# Tuning a nanobody against a ribonuclease P protein

A helix-borne lysine stands out at this site on the ribonuclease P protein component of Candidatus Woesebacteria. The starting nanobody wrapped its CDR3 loop around it, next to a hydrophobic stretch of the target's sheet. Every structure and outcome below was predicted by computer, and none was verified experimentally.

Target: MFARKFSIPRKEFTPIKKEGKLVQNNSFGALIRKREMLGNPRFSVVISNKVMKLSTHRNRIRRSFRDTLRRNWKKVDDGLDMIFLVKPGIEKLPVSEIMKEIEVFIDEKAYQKTSTKS

Starting nanobody: QVQLVETGGGSVQAGDSLTLSCAASERTDFVYTMGWYRQVPGKEREPVAALEIYGGDTNYADSVEGRFTISRDNAKNTMYLRMSSLKPEDTAVYYCAADLFDPNLRDPAYWGQGTQVTVSS

In silico complex, binder last:
């Protein structure tokens, strides 16, 4: 679970589902929504029991996201909400590979702060 | 985003069968639930059937259970609704729908344009 200031409130899930842009790789997708009110980026991870039946696998995947996002949240633009959607098969990857995929996603596909205008 | 396109609608006689298809855009491997709603003019859309993509579990409205079958072709990213023993009260616009979270498809995130099904007495 993310610290409260980095967590998406449950009531926000429906607006994010309808307004957000879906971006994905082979292991997961993310719904990304820019809020009107800026502030820290916020995160949530969705893992359905139907996608991943073993709770130990789900907990390992949640921890991998939490640890990686805690280390990298400053790269994510202010005011973004990201709901990660886990796909079947991610549980077959070692934790180090899962964390690497999240880092690459943040660096290449998620918004990130820049020091200069383009 | 995800685009859903329905095909297979048409006019048939009571007792006939009809199969609807819903093709999804290339970017559909995120979807957890797909299904069908229908709408009679002047009424709200109502759920017909839902399929959980990764588990294969299905749900049907009481009015169609035993007569309609939802299925999916994973290779073609296409969902089907086989409607058997059609009745005049099945006349409606049928919508393909998809969602990211809810296995019961109560508030779908994505909708198709709809296809008309008309069942004559």

Residues are numbered sequentially along each chain, not by an antibody scheme. Each variant was made from the best design so far and compared with it, and all mutations were in the nanobody.

## 1. Position 99

Aspartate 99 to proline replaced a CDR3 residue that lay against that lysine, target Lys17, and formed a salt bridge with it. Predicted binding was reduced, and no reliable pose emerged. Proline removes the charge and constrains the backbone, and either could have been responsible.

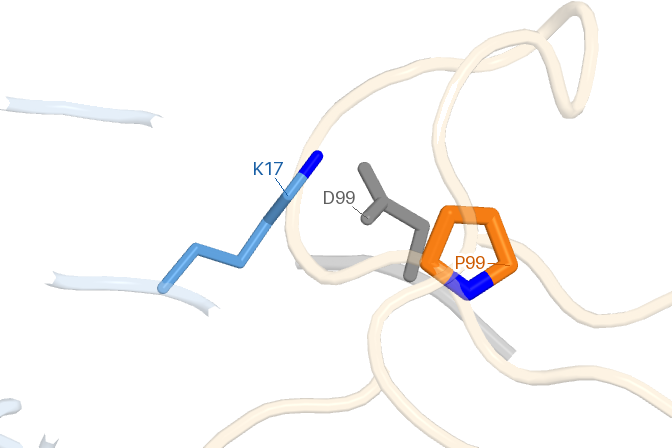
Aspartate 99 to proline overlaid on the earlier pose near target Lys17, with the old side chain gray, the new one orange and target residues blue. The close-ups each come from a single predicted structure, whose polar contacts are dashed; the discussion ignores those that don't recur across predictions.

## 2. Positions 52 and 108

This variant combined glutamate 52 to tyrosine with proline 108 to glutamine. In CDR2, Glu52 had formed a salt bridge with target Lys50, while Pro108 in CDR3 only grazed target Lys18. The pair underperformed in silico. With the pose uncertain, neither mutation could be singled out.

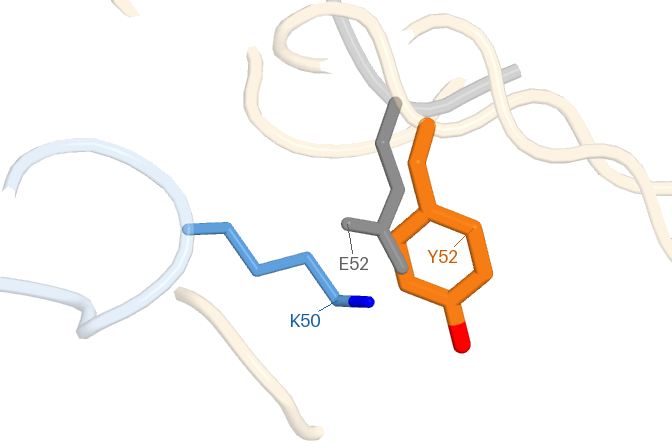
Glutamate 52 to tyrosine beside target Lys50.

## 3. Position 52

Glutamate 52 to tryptophan traded the same salt bridge for a large ring. Predicted binding was essentially unchanged, so Glu52 stayed. Trp52 and nanobody Pro103 both rested against target Lys50, perhaps offsetting the lost charge pair and the contacts that disappeared at target Ser48, Val51 and Lys87.

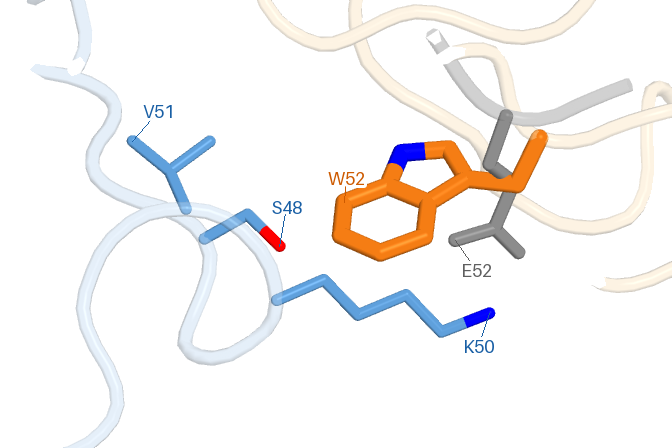
Glutamate 52 to tryptophan with target Ser48, Lys50 and Val51.

## 4. Position 32

Tyrosine 32 to glutamate altered a CDR1 residue that sat against target Ser48 and Val51. The variant scored below the starting design and could not be placed with confidence. An acid may be poorly suited to this spot, despite the target's nearby lysines.

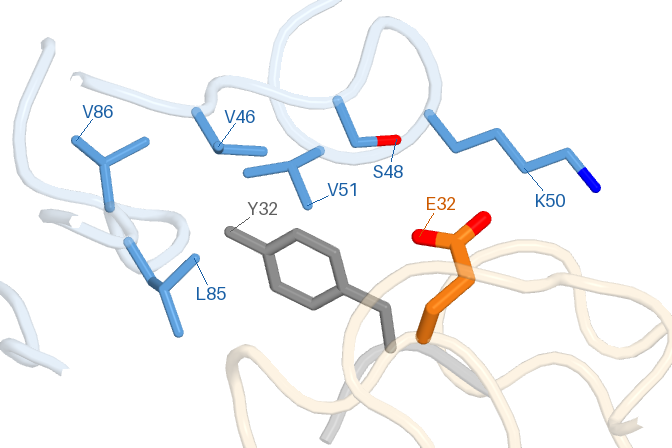
Tyrosine 32 to glutamate near target Ser48, Lys50 and Val51.

## 5. Position 110

Tyrosine 110 to aspartate changed a CDR3 residue that just brushed target Leu22 and Leu31. It was predicted to impair binding, and the pose became unreliable. Such light contact explains little, though a charge beside leucines may be costly, or the ring may have supported CDR3 itself.

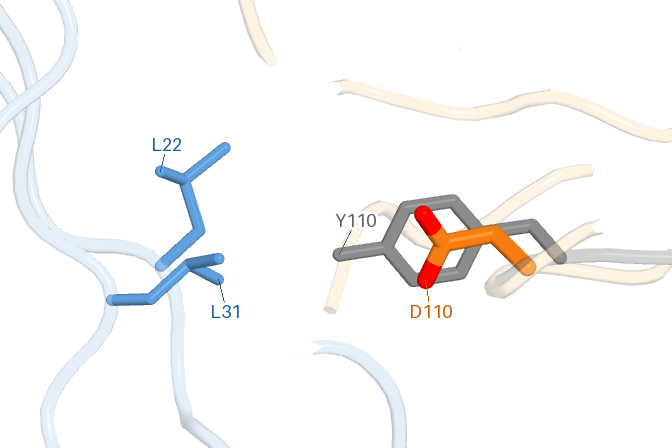
Tyrosine 110 to aspartate near target Leu22 and Leu31.

## 6. Position 29

In CDR1, aspartate 29 to serine removed a side chain that touched target Lys87 and paired with its charge. The variant scored about level with the starting design and was not kept. Ser29 hardly reached the lysine, suggesting that the salt bridge contributed little, as is common when water competes for both charges.

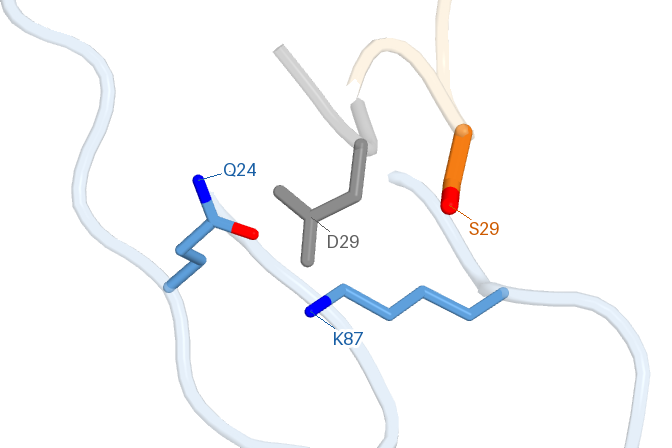
Aspartate 29 to serine with target Gln24 and Lys87.

## 7. Positions 27 and 30

Arginine 27 to threonine came with phenylalanine 30 to asparagine, both in CDR1. Arg27 had skimmed target Gln24, and Phe30 had packed against target Leu22 and Gln24. Predicted binding fell, with no dependable pose. Lost hydrophobic packing was a plausible cause, but the mutations were not separated here.

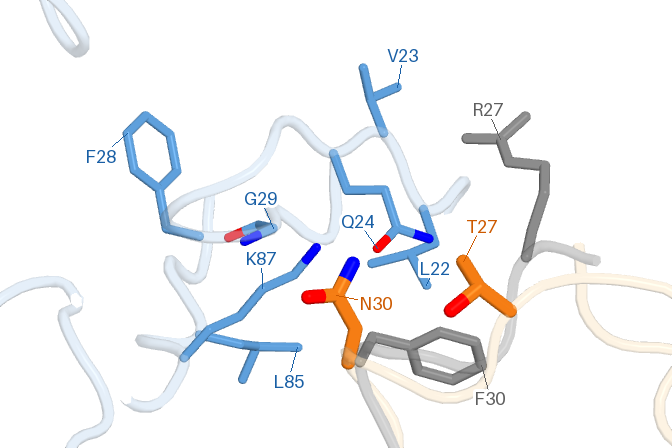
Arginine 27 to threonine and phenylalanine 30 to asparagine overlaid on the earlier pose near target Leu22, Gln24 and Lys87.

## 8. Positions 30 and 110

Phenylalanine 30 to glutamate and tyrosine 110 to lysine put charges in place of rings that touched target Leu22 from CDR1 and CDR3. This variant underperformed the starting design in silico, and its placement was uncertain. Either charge might have been unwelcome on that nonpolar surface.

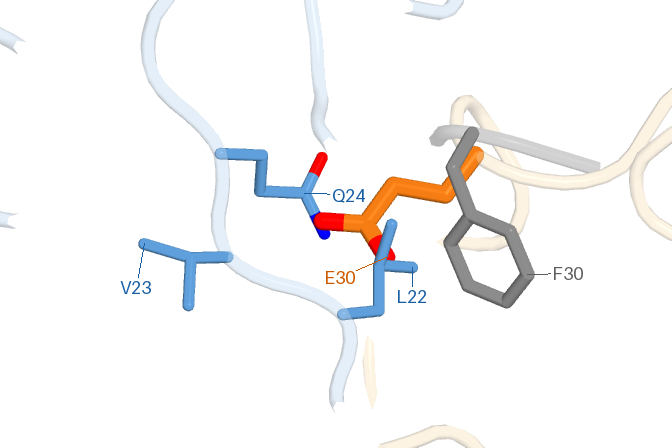
Phenylalanine 30 to glutamate overlaid on the earlier pose near target Leu22, Val23 and Gln24.

## 9. Position 54

Tyrosine 54 to tryptophan enlarged the CDR2 ring lying on target Val51 and Pro88. Predicted binding held steady, and Tyr54 was retained. Trp54 met the same residues, so its extra area apparently offered little. Elsewhere, nanobody Gln1 lost its hydrogen bond to the backbone of target Gly20.

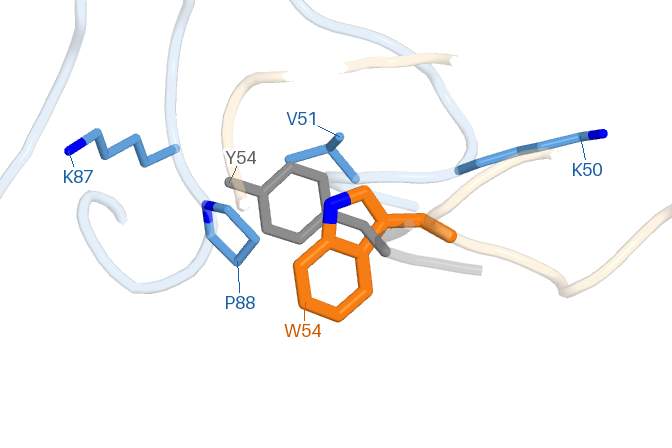
Tyrosine 54 to tryptophan with target Lys50, Val51 and Pro88.

## 10. Position 30

Phenylalanine 30 to asparagine, this time alone, took the ring away from target Leu22 and Gln24. The variant scored below the starting design and lacked a trustworthy pose. This mutation was therefore costly without any change at Arg27, probably because a polar amide covers a leucine poorly.

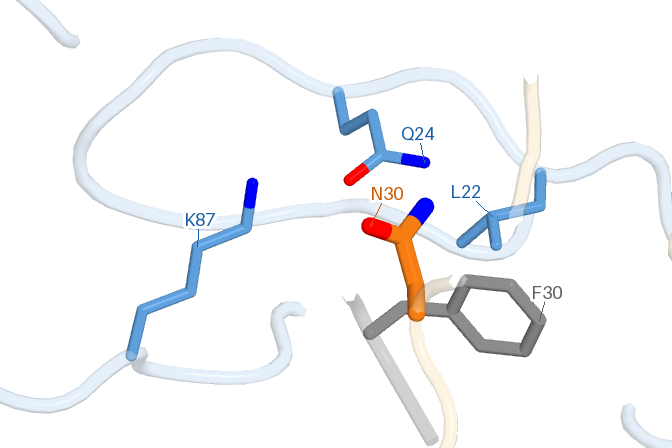
Phenylalanine 30 to asparagine overlaid on the earlier pose near target Leu22, Gln24 and Lys87.

## 11. Positions 109 and 110

Alanine 109 to aspartate accompanied tyrosine 110 to glutamate. Ala109 had nestled against target Lys17, and Tyr110 had bordered target Leu22 and Leu31. Together they were predicted to impair binding, leaving the pose in doubt. The result echoed variant 5, although Asp109 may also have contributed.

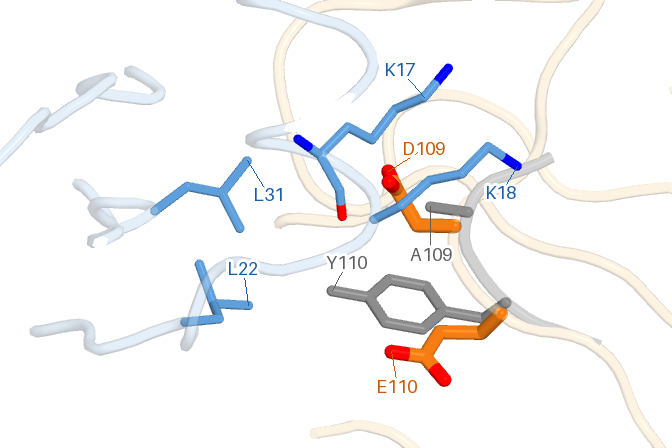
Alanine 109 to aspartate and tyrosine 110 to glutamate overlaid on the earlier pose near target Lys17, Lys18, Leu22 and Leu31.

## 12. Position 30

Phenylalanine 30 to valine put a smaller hydrophobic side chain against target Leu22 and Gln24. Predicted binding was improved, making this the best design so far. Val30 kept both contacts and added target Leu85 and Lys87. Its compact shape probably let CDR1 settle closer while preserving the nonpolar character that asparagine lacked.

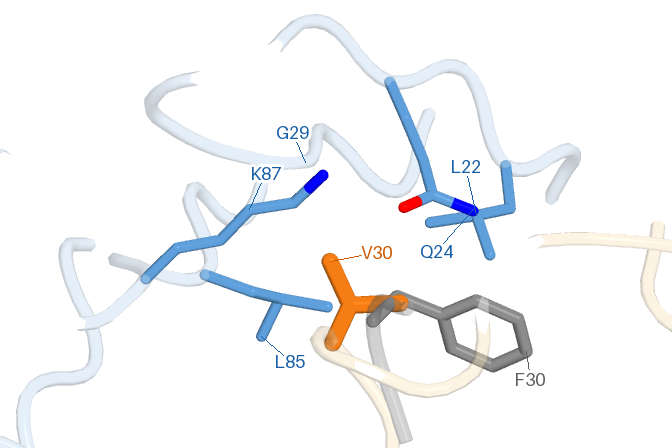
Phenylalanine 30 to valine among target Leu22, Gln24, Leu85 and Lys87.

## 13. Positions 32 and 101

On the Val30 design, tyrosine 32 to phenylalanine was paired with phenylalanine 101 to serine. Tyr32 had touched target Ser48, while Phe101 in CDR3 had sat among target Phe13, Lys17, Leu31, Ile83 and Leu85. The variant scored far below its parent, with no credible pose. Emptying that hydrophobic pocket seems likelier to matter than losing a hydroxyl, though neither mutation was tested alone.

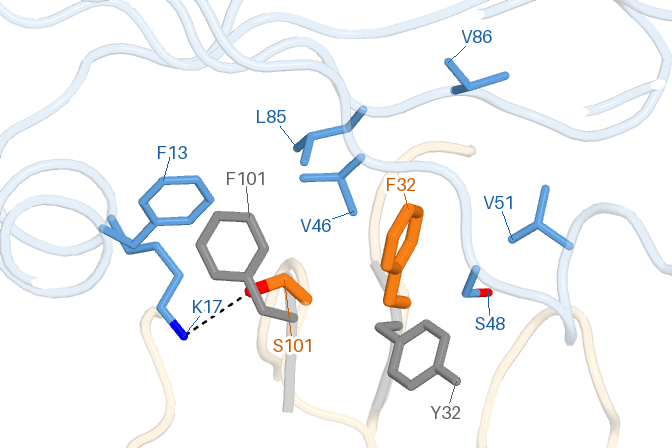
Tyrosine 32 to phenylalanine and phenylalanine 101 to serine near target Phe13, Lys17, Ser48 and Leu85.

## 14. Position 32

Tyrosine 32 to arginine replaced the ring on target Ser48 with a long, positive side chain. It outperformed the Val30 design by a wide margin in silico and was carried forward. Arg32 made only glancing contact with Ser48, so the contacts did not explain the gain.

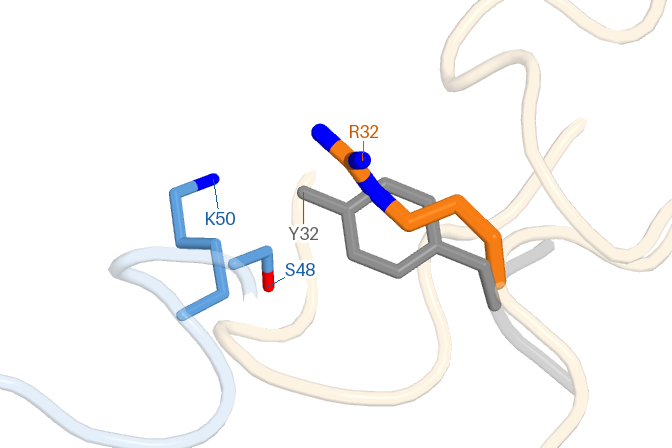
Tyrosine 32 to arginine near target Ser48 and Lys50.

## 15. Position 54

Tyrosine 54 to histidine shrank a ring that now lay on target Lys50, Val51 and Pro88. Predicted binding was about the same, and the mutation was not adopted. His54 kept those contacts, suggesting that rings of different sizes could serve here.

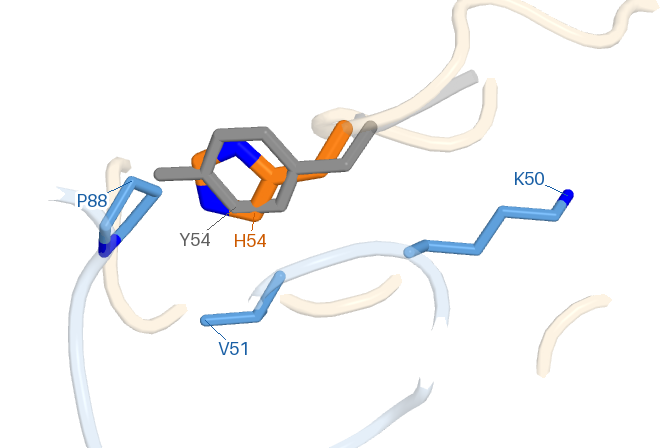
Tyrosine 54 to histidine with target Lys50, Val51 and Pro88.

## 16. Position 29

Aspartate 29 to glutamate lengthened the acid paired with target Lys87. The variant scored on a par with the best design so far, which stayed in place. Glu29 preserved the packing and the salt bridge, so the flexible lysine presumably accommodated either length.

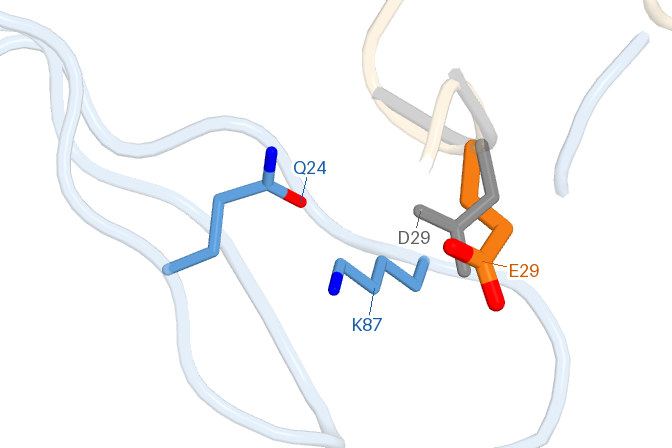
Aspartate 29 to glutamate with target Gln24 and Lys87.

## 17. Positions 29 and 100

Aspartate 29 to asparagine was combined with leucine 100 to phenylalanine. Asp29 had paired with target Lys87, and Leu100 in CDR3 had rested on target Leu31 and Leu85. The variant scored above the best design so far and replaced it. Asn29 still touched Lys87, now with a hydrogen bond. Phe100 extended its packing to target Leu22, while nanobody Phe101 lost contact with Leu85. Broader coverage of the leucines may have helped, but neither mutation was isolated.

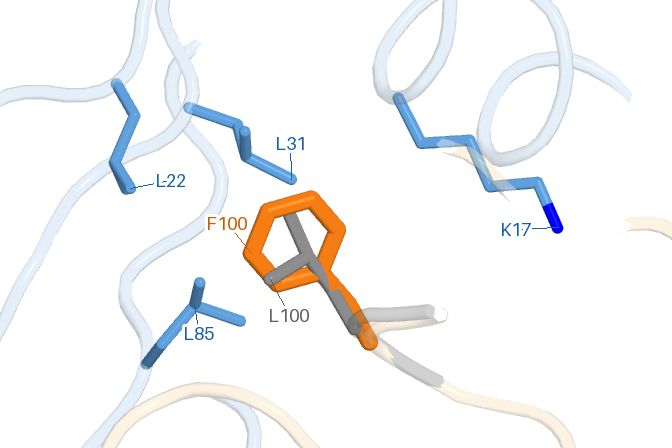
Leucine 100 to phenylalanine among target Lys17, Leu22, Leu31 and Leu85.

## 18. Position 54

Tyrosine 54 to aspartate put a short acid where the ring had covered target Lys50, Val51 and Pro88. Predicted binding was reduced, so Tyr54 remained. Asp54 touched only Val51, although nanobody Glu52 gained packing on Lys50. Given the results with tryptophan and histidine, a flat ring probably mattered more here than another charge.

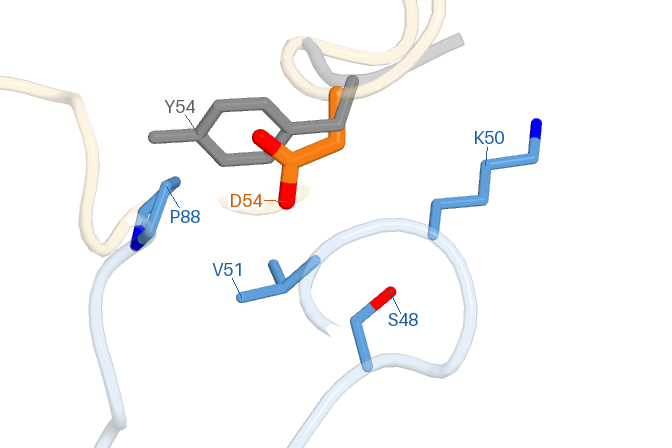
Tyrosine 54 to aspartate near target Lys50, Val51 and Pro88.

## 19. Positions 57 and 101

Aspartate 57 to asparagine joined phenylalanine 101 to leucine. Asp57 in CDR2 had formed a salt bridge with target Lys50, and Phe101 had contacted target Phe13, Lys17 and Ile83. The pair underperformed in silico and was set aside. Asn57 scarcely met Lys50, and Leu101 kept Phe13 but exchanged Lys17 and Ile83 for target Val46. Either loss could account for the drop.

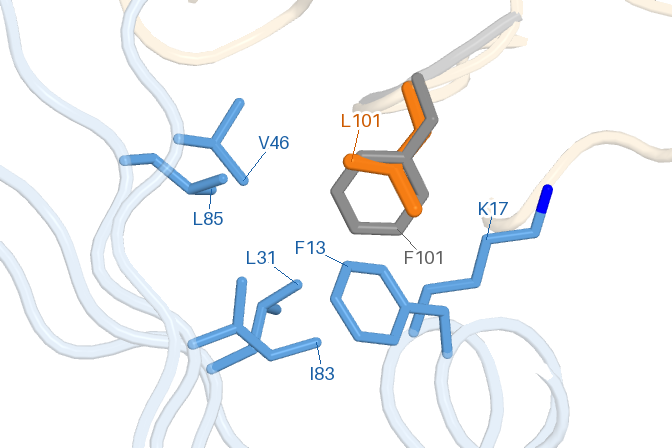
Phenylalanine 101 to leucine among target Phe13, Lys17, Val46 and Ile83.

## What the target wants from a binder

The best design overall was variant 17, which carried Asn29, Val30, Arg32 and Phe100. It scored far above the starting nanobody and had a confidently predicted interface.

Final nanobody: QVQLVETGGGSVQAGDSLTLSCAASERTNVVRTMGWYRQVPGKEREPVAALEIYGGDTNYADSVEGRFTISRDNAKNTMYLRMSSLKPEDTAVYYCAADFFDPNLRDPAYWGQGTQVTVSS

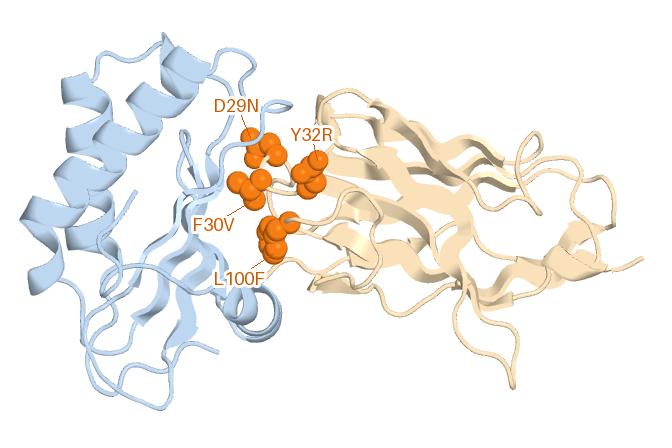
The final complex, with the target pale blue, the nanobody pale orange and the side chains that differ from the start as orange spheres.

The predictions favor a hydrophobic center. Compact Val30 and aromatic Phe100 covered target Leu22 and Leu85, while Phe101 sat against target Phe13, Lys17 and Ile83. The evidence was firmest for valine, since positions 100 and 101 changed only alongside others.

Around that center, the favored design met the target's lysines with acids: Asp99 at Lys17, Asp107 at Lys18, and Glu52 and Asp57 at Lys50. Not every pairing was needed, as position 29 accepted neutral polar residues and position 52 tolerated tryptophan. The predictions also favor a ring at position 54, over target Val51 and Pro88, and arginine at position 32, for reasons the contacts left open.

They disfavor proline at position 99, polar residues at 30, and acids at 32, 54 or 110, and they suggest caution about shrinking Phe101. Even on this lysine-rich surface, no variant that swapped an aromatic ring for an acid improved predicted binding.